A nanobody against a cyanobacterial short-chain dehydrogenase/reductase

The nanobody covers a patch of strands, loops and flanking helices on its target, a short-chain dehydrogenase/reductase (SDR) from Cyanophyceae. All structures and binding effects here are computed rather than measured.

Target sequence: MNNKVAVVVGATWGIGAAVARKLAQTGTKLVLVARNSTQLQTLAKELETTEVLPVSTDITDPQQVDSLIQKTSDYLGQIDILINAAGAGILKQWNKMEINIQPESHLFF

Starting nanobody: EVQLVESGGGLVQTGDSLRLSCAASGSILSIYPSAWFRQAPGKQRELVARVFRDGETNYADFAKVRFTISRDTAKQTVYLQMSSLRPEDTAVYYCAVPGPLEDYWGQGTQVTVSS

In silico complex, binder last:
Amino acid sequence: MNNKVAVVVGATWGIGAAVARKLAQTGTKLVLVARNSTQLQTLAKELETTEVLPVSTDITDPQQVDSLIQKTSDYLGQIDILINAAGAGILKQWNKMEINIQPESHLFF
Amino acid sequence: EVQLVESGGGLVQTGDSLRLSCAASGSILSIYPSAWFRQAPGKQRELVARVFRDGETNYADFAKVRFTISRDTAKQTVYLQMSSLRPEDTAVYYCAVPGPLEDYWGQGTQVTVSS
Repeated sequence: MNNKVAVVVGATWGIGAAVARKLAQTGTKLVLVARNSTQLQTLAKELETTEVLPVSTDITDPQQVDSLIQKTSDYLGQIDILINAAGAGILKQWNKMEINIQPESHLFF
Repeated sequence: EVQLVESGGGLVQTGDSLRLSCAASGSILSIYPSAWFRQAPGKQRELVARVFRDGETNYADFAKVRFTISRDTAKQTVYLQMSSLRPEDTAVYYCAVPGPLEDYWGQGTQVTVSS
């Protein structure tokens, strides 16, 4: 059984959505992150074969990133994979999410 | 709208058992993970236990031995069975379900354990 938890930032567009679909097929639990909550909920319903949490987050807002990290920890436990498909990232805020994340698990698009 | 209603709290003595219930509206416990949290006076709210959508469970260290979370999807209810209660378990207990913006919380149920 695959108990990994992946956070996919930029999940409602292009490569982010494609990666989320692939990870769902492997039984990976997902946190889908984008600003548009309606698009997130639509994708989450599509991927209901695995546990999927849509979380509307403005990643430029440090408080919202902290809330995202706390919600993920509270409901799904550890973060194993971080995929940033939203473009140039805010790496300082993402360092709080790197407990037990392998170096090759950080993807930027 | 999402509604969560906790019940089953009360005043008990050290060593007693207590079962908390959280009734959820609609079918939300079939779709989302859920959790019990507690908040003691003057302390931060802390996770007690969670149940994933697939039925797997996970516990905070202090709860692993003495507490059991369970879910009845037919009744849309999540339970927290607490045994061997101690005065430090005194807190307001909340059930919660994650939302896309804010989480959904019940109003809480008070558990008081006298020494």

Numbering runs sequentially along each chain, without an antibody scheme, and residues are the nanobody's unless assigned to the target. Each mutant is compared with the parent sequence, the best design up to that point.

F52, in CDR2, rests against target L76. Would the F52->L mutant be preferred for engaging the target? Yes, it is predicted to bind far better, and it becomes the parent sequence. L52 meets target K29 and E51 instead, and D54 gains a backbone hydrogen bond to that glutamate. Leucine's shape probably lets the loop settle more closely.

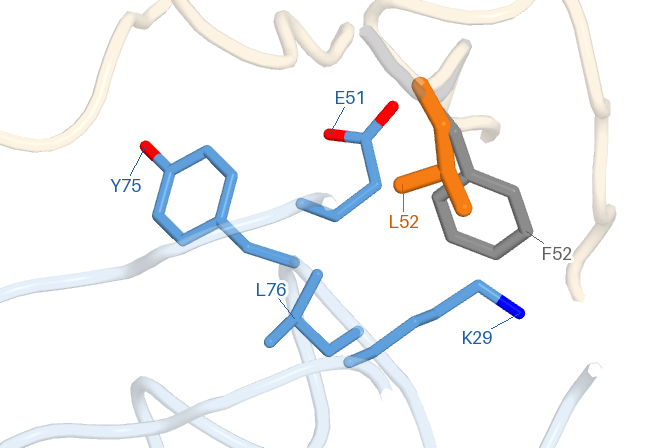
F52->L, with the old side chain gray, the new one orange, and target K29, E51, Y75 and L76 blue. Here and below, any dashes link polar atoms that lie close in one sampled model; some don't hold up in repeat predictions, and the text doesn't count them.

L52 touches target K29 and E51, while P100, in CDR3, touches target Q41 and pairs backbones with target S56. Do L52->F and P100->K make the binder stickier? No, it is modelled as far less sticky, with no reliable placement on the target. Undoing the leucine gain probably contributes; the lysine's share is unknown.

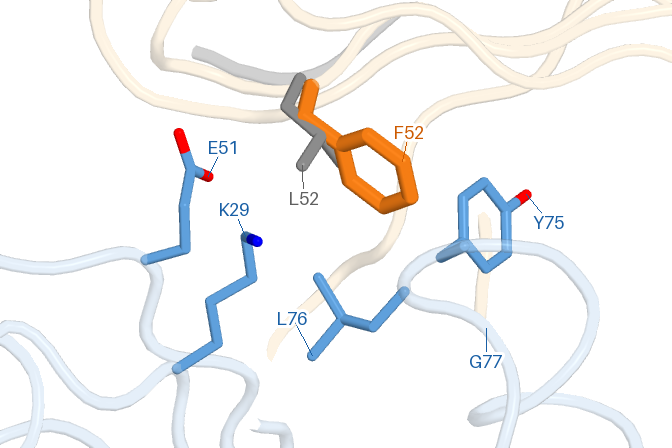
L52->F, overlaid on the parent's pose, near target K29, E51 and L76.

How is binding affected by L52->I, at the contact with target K29 and E51, plus G99->D, at a backbone hydrogen bond to target K71? Negatively, the prediction says. D99 keeps that bond, but I52 loses target K29, and R50 trades its backbone partners, target S73 and D74, for target Y75. Isoleucine's branch near the backbone may fit less well, though neither substitution is tested alone.

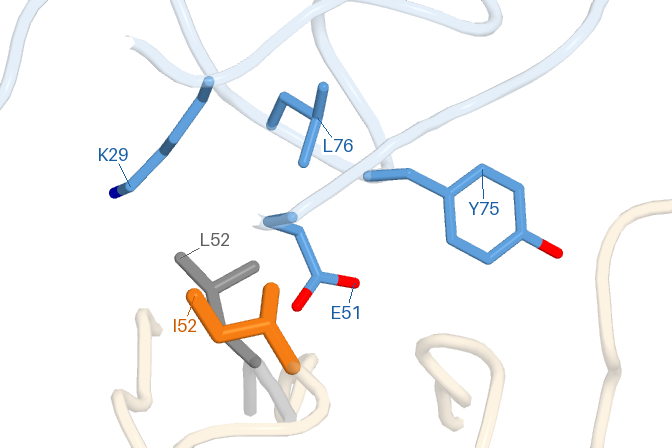
L52->I beside target K29, E51 and L76.

P98 lies against target L53 and Y75, and P100 meets target Q41 and S56. Do P98->E and P100->M reduce the binder's hold? Yes, the predicted hold is greatly reduced, and no dependable complex emerges. Removing both prolines may loosen CDR3, and glutamate brings charge to a largely nonpolar spot.

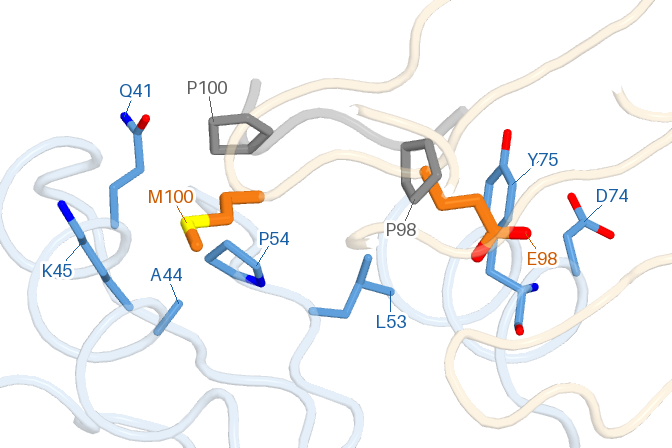
P98->E and P100->M, overlaid on the parent's pose, near target Q41, L53 and Y75.

R50 hydrogen-bonds to the target backbone at S73 and D74 and leans on target Y75 and L76; G99 bonds to target K71. Any binding penalty from R50->M with G99->Y? Yes, a large computed penalty, with the binder's position left uncertain. Methionine cannot donate arginine's hydrogen bonds, and tyrosine may crowd the glycine's site.

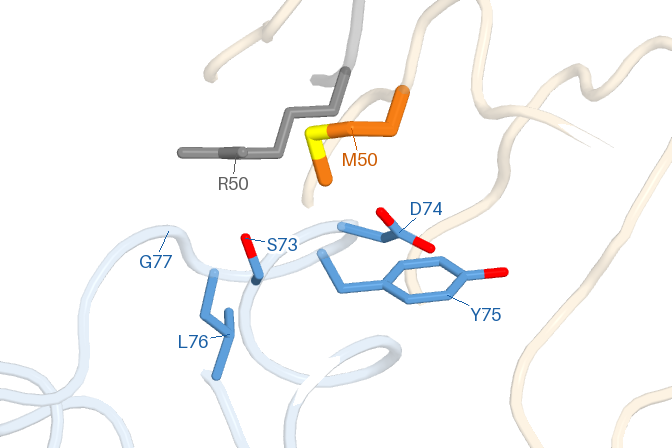
R50->M beside target S73, D74, Y75 and L76.

R53 hydrogen-bonds with the target loop at E48, T50 and E51, and L101 touches target S37 and S56. Would a mutant with R53->K and L101->N be preferred? Yes, it is predicted to bind better, and both substitutions carry forward. K53 keeps the loop bonds, N101 hydrogen-bonds to target S56, and R50 adds a bond to the backbone of target Y75. Asparagine plausibly suits the serine's hydroxyl, but either change could be responsible.

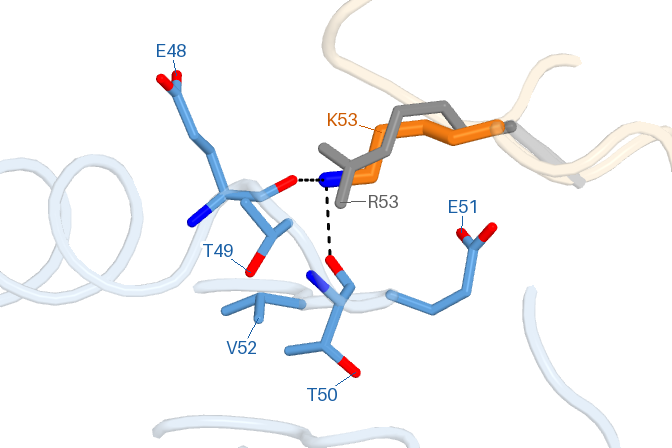
R53->K beside target E48, T50 and E51.

A96 only grazes target Y75. Does A96->Y make the binder stickier? No, it is expected to be far less sticky. No trustworthy arrangement is found, perhaps because a large ring has no room beside the target's tyrosine.

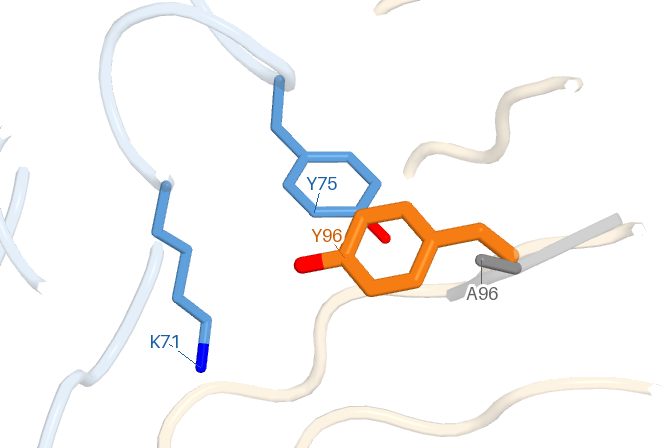
A96->Y, overlaid on the parent's pose, near target K71 and Y75.

R50 grips the target backbone from S73 to Y75, and E56 forms a salt bridge with target K29. How is binding affected by R50->M with E56->Y? Very negatively in the prediction, which gives no settled placement. Neither new side chain is charged, so both polar anchors are probably lost.

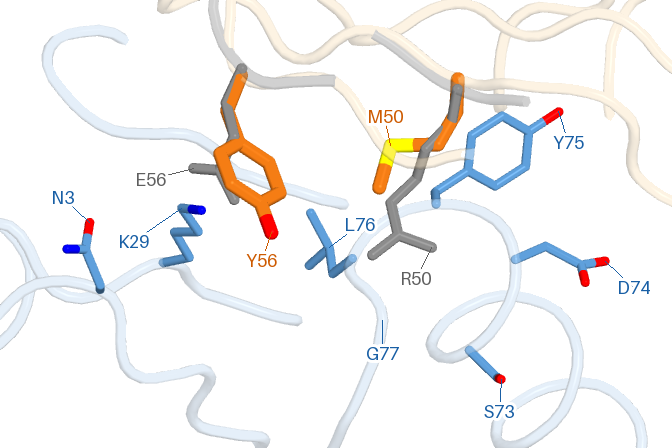
R50->M and E56->Y near target K29, S73, D74 and Y75.

A35 sits against target Y75, beside the stretch of backbone that R50 holds. Do A35->L and R50->E weaken the hold? Yes, the modelled hold drops sharply, and the geometry is too uncertain to read. Glutamate likely repels the carbonyl oxygens at the end of this target helix, while leucine may crowd the tyrosine.

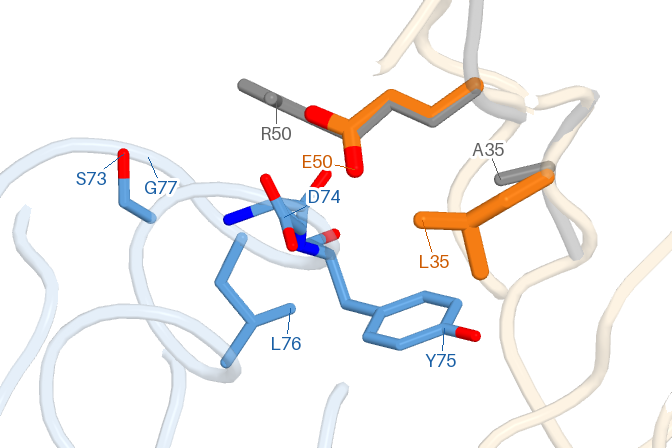
A35->L and R50->E, overlaid on the parent's pose, near target S73, D74 and Y75.

D54 makes a backbone hydrogen bond to target E51 but shares its negative charge; E102 has no steady target contact. Any penalty from D54->S with E102->D? None; it is a predicted bonus, and both join the parent sequence. S54 keeps the backbone bond and adds a side-chain bond to target E51, while N101 gains a backbone bond to target K71. Relief of repulsion is a likely reason, although the serine is not tested alone.

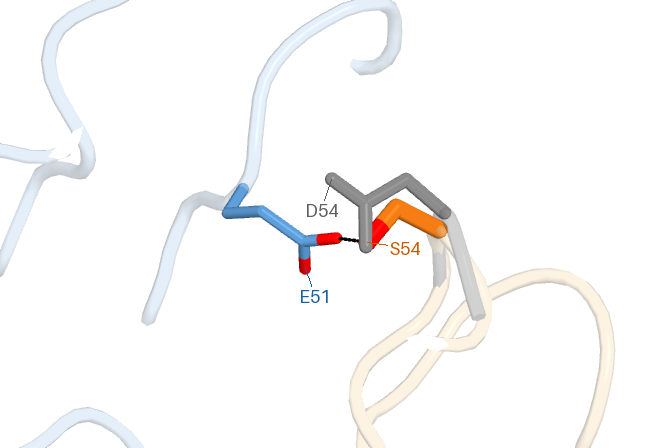
D54->S beside target E51.

P100 touches target S37 and Q41 and pairs backbones with target S56, whereas I31 makes no lasting contact. Would I31->L with P100->I be preferred? Yes, computed binding is better, and both are kept. I100 preserves those contacts and also reaches target L40, P54 and V55. Elsewhere, P33 picks up target L53 and L52 picks up target L76, though hydrogen bonds from R50 to target Y75 and from N101 to target S56 lapse. Broader nonpolar contact may explain the gain, but a role for L31 cannot be excluded.

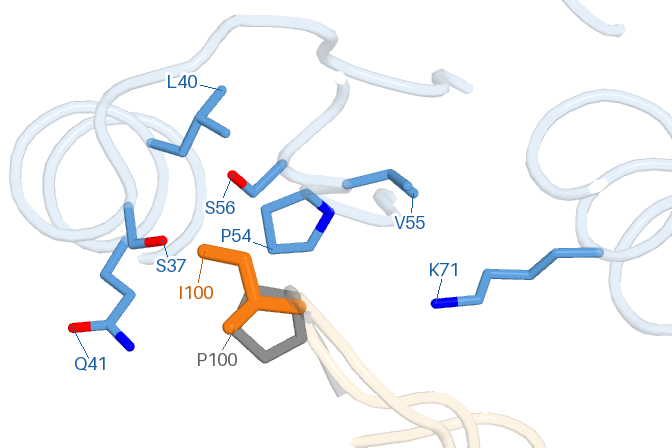
P100->I among target S37, L40, Q41, P54, V55 and S56.

P98 nestles against target L53 and Y75. Does P98->F make the binder stickier? No, it is predicted to be far less sticky. F98 touches target D74 instead, P33 loses target L53, and A35 and F37 lose target Y75. The bulky ring seems to disturb the whole cluster around that tyrosine.

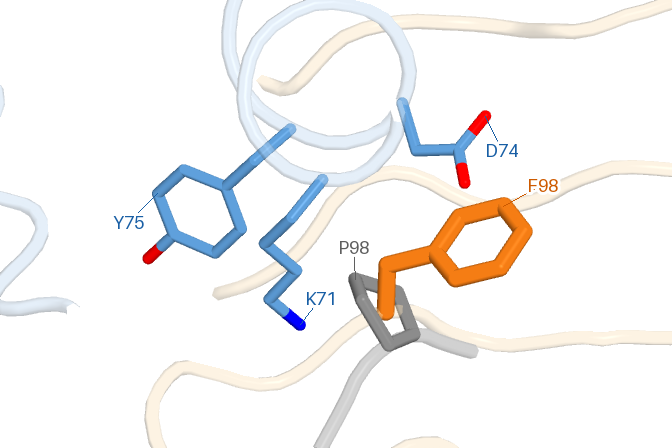
P98->F, with the parent overlaid on the mutant's pose, near target K71, D74 and Y75.

L52 contacts target K29, E51 and L76; D103 forms a salt bridge with target K71 and touches target Y75. How is binding affected by L52->H with D103->Y? Very negatively, as modelled. H52 hydrogen-bonds to target E51 but loses target K29. Y103 bonds to target D74 and the backbone of target K71, but the salt bridge is gone. The new bonds apparently fail to repay those losses.

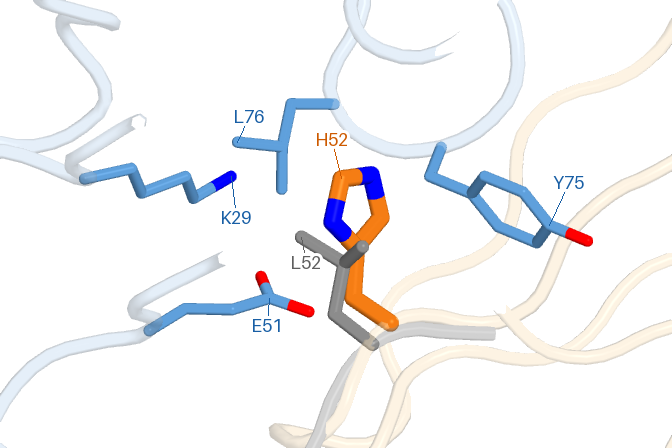
L52->H beside target K29, E51 and L76.

V97 just brushes target Y75, while L52 spans target K29, E51 and L76. Do L52->I and V97->P reduce the hold? Yes, the computed hold is much reduced. P97 remains marginal, I52 retains only target E51, and R50 again swaps target S73 and D74 for Y75. The repeated pattern suggests that isoleucine shifts CDR2, though proline may add its own cost.

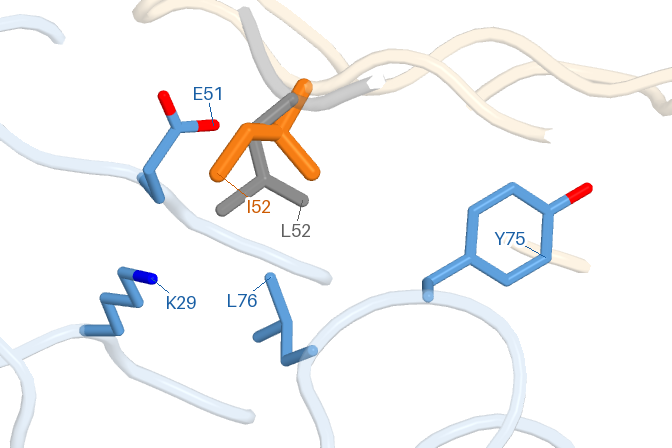
L52->I near target K29, E51, Y75 and L76.

A96 skims target Y75, and D103 pairs its charge with target K71. Any penalty from A96->L with D103->N? Yes, a large one is predicted. L96 gains no real contact, N103 stays against target Y75 without the salt bridge, and F37 loses that tyrosine. Lost charge and added bulk could each contribute.

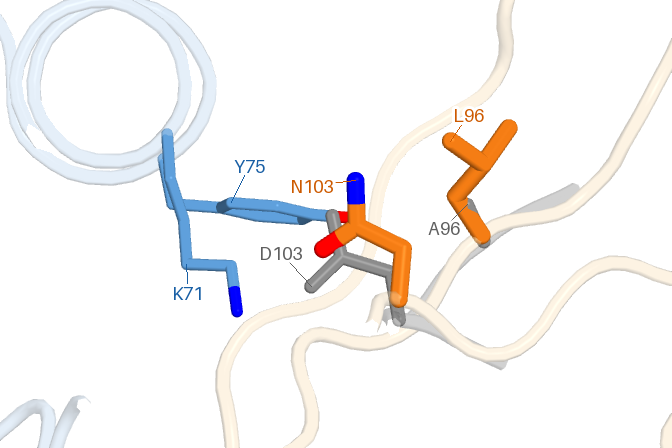
A96->L and D103->N beside target K71 and Y75.

R50 bonds to the target backbone at S73 and D74, and A96 scarcely reaches target Y75. Would R50->T with A96->D be preferred? No, the parent sequence is predicted to bind far better. D96 hydrogen-bonds to target Y75, but T50 merely touches it, L52 loses target K29, and G99 loses target K71. Threonine is probably too short to do arginine's job, and the added charge may also hurt.

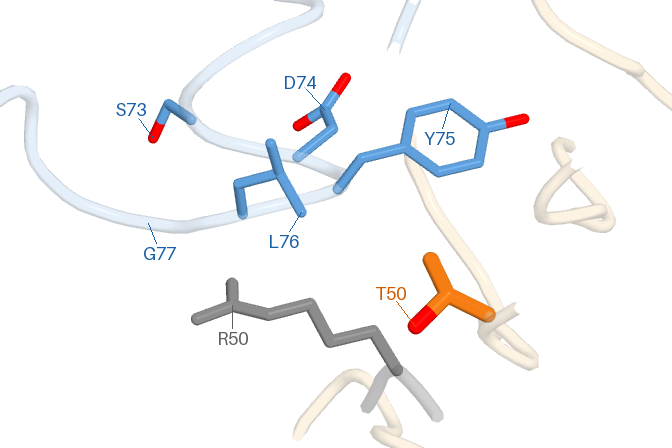
R50->T beside target S73, D74, Y75 and L76.

The best design carries I31->L, F52->L, R53->K, D54->S, P100->I, L101->N and E102->D. Its interface is modelled with confidence, and it is predicted to bind far better than the start.

Final sequence: EVQLVESGGGLVQTGDSLRLSCAASGSILSLYPSAWFRQAPGKQRELVARVLKSGETNYADFAKVRFTISRDTAKQTVYLQMSSLRPEDTAVYYCAVPGINDDYWGQGTQVTVSS

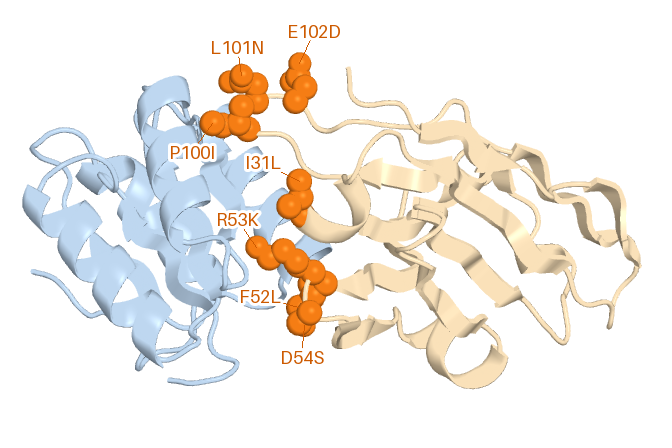
The final complex, with the target pale blue, the binder pale orange and the substituted side chains as orange spheres.

The predictions favor a binder that surrounds target Y75 with P33, A35, F37 and P98, anchored by R50 on the helix-end backbone and by salt bridges from D103 to target K71 and from E56 to target K29. In CDR2 they favor leucine at 52, lysine at 53 and a small neutral hydrogen-bonding residue at 54. In CDR3 they favor glycine at 99, a branched nonpolar side chain at 100 and a polar one at 101. Most of these preferences rest on contacts or paired substitutions; only positions 52, 96 and 98 are tested singly. The predictions argue against bulk at 96 or 98, rings or isoleucine at 52, and giving up R50 or the salt bridges, even in exchange for new hydrogen bonds.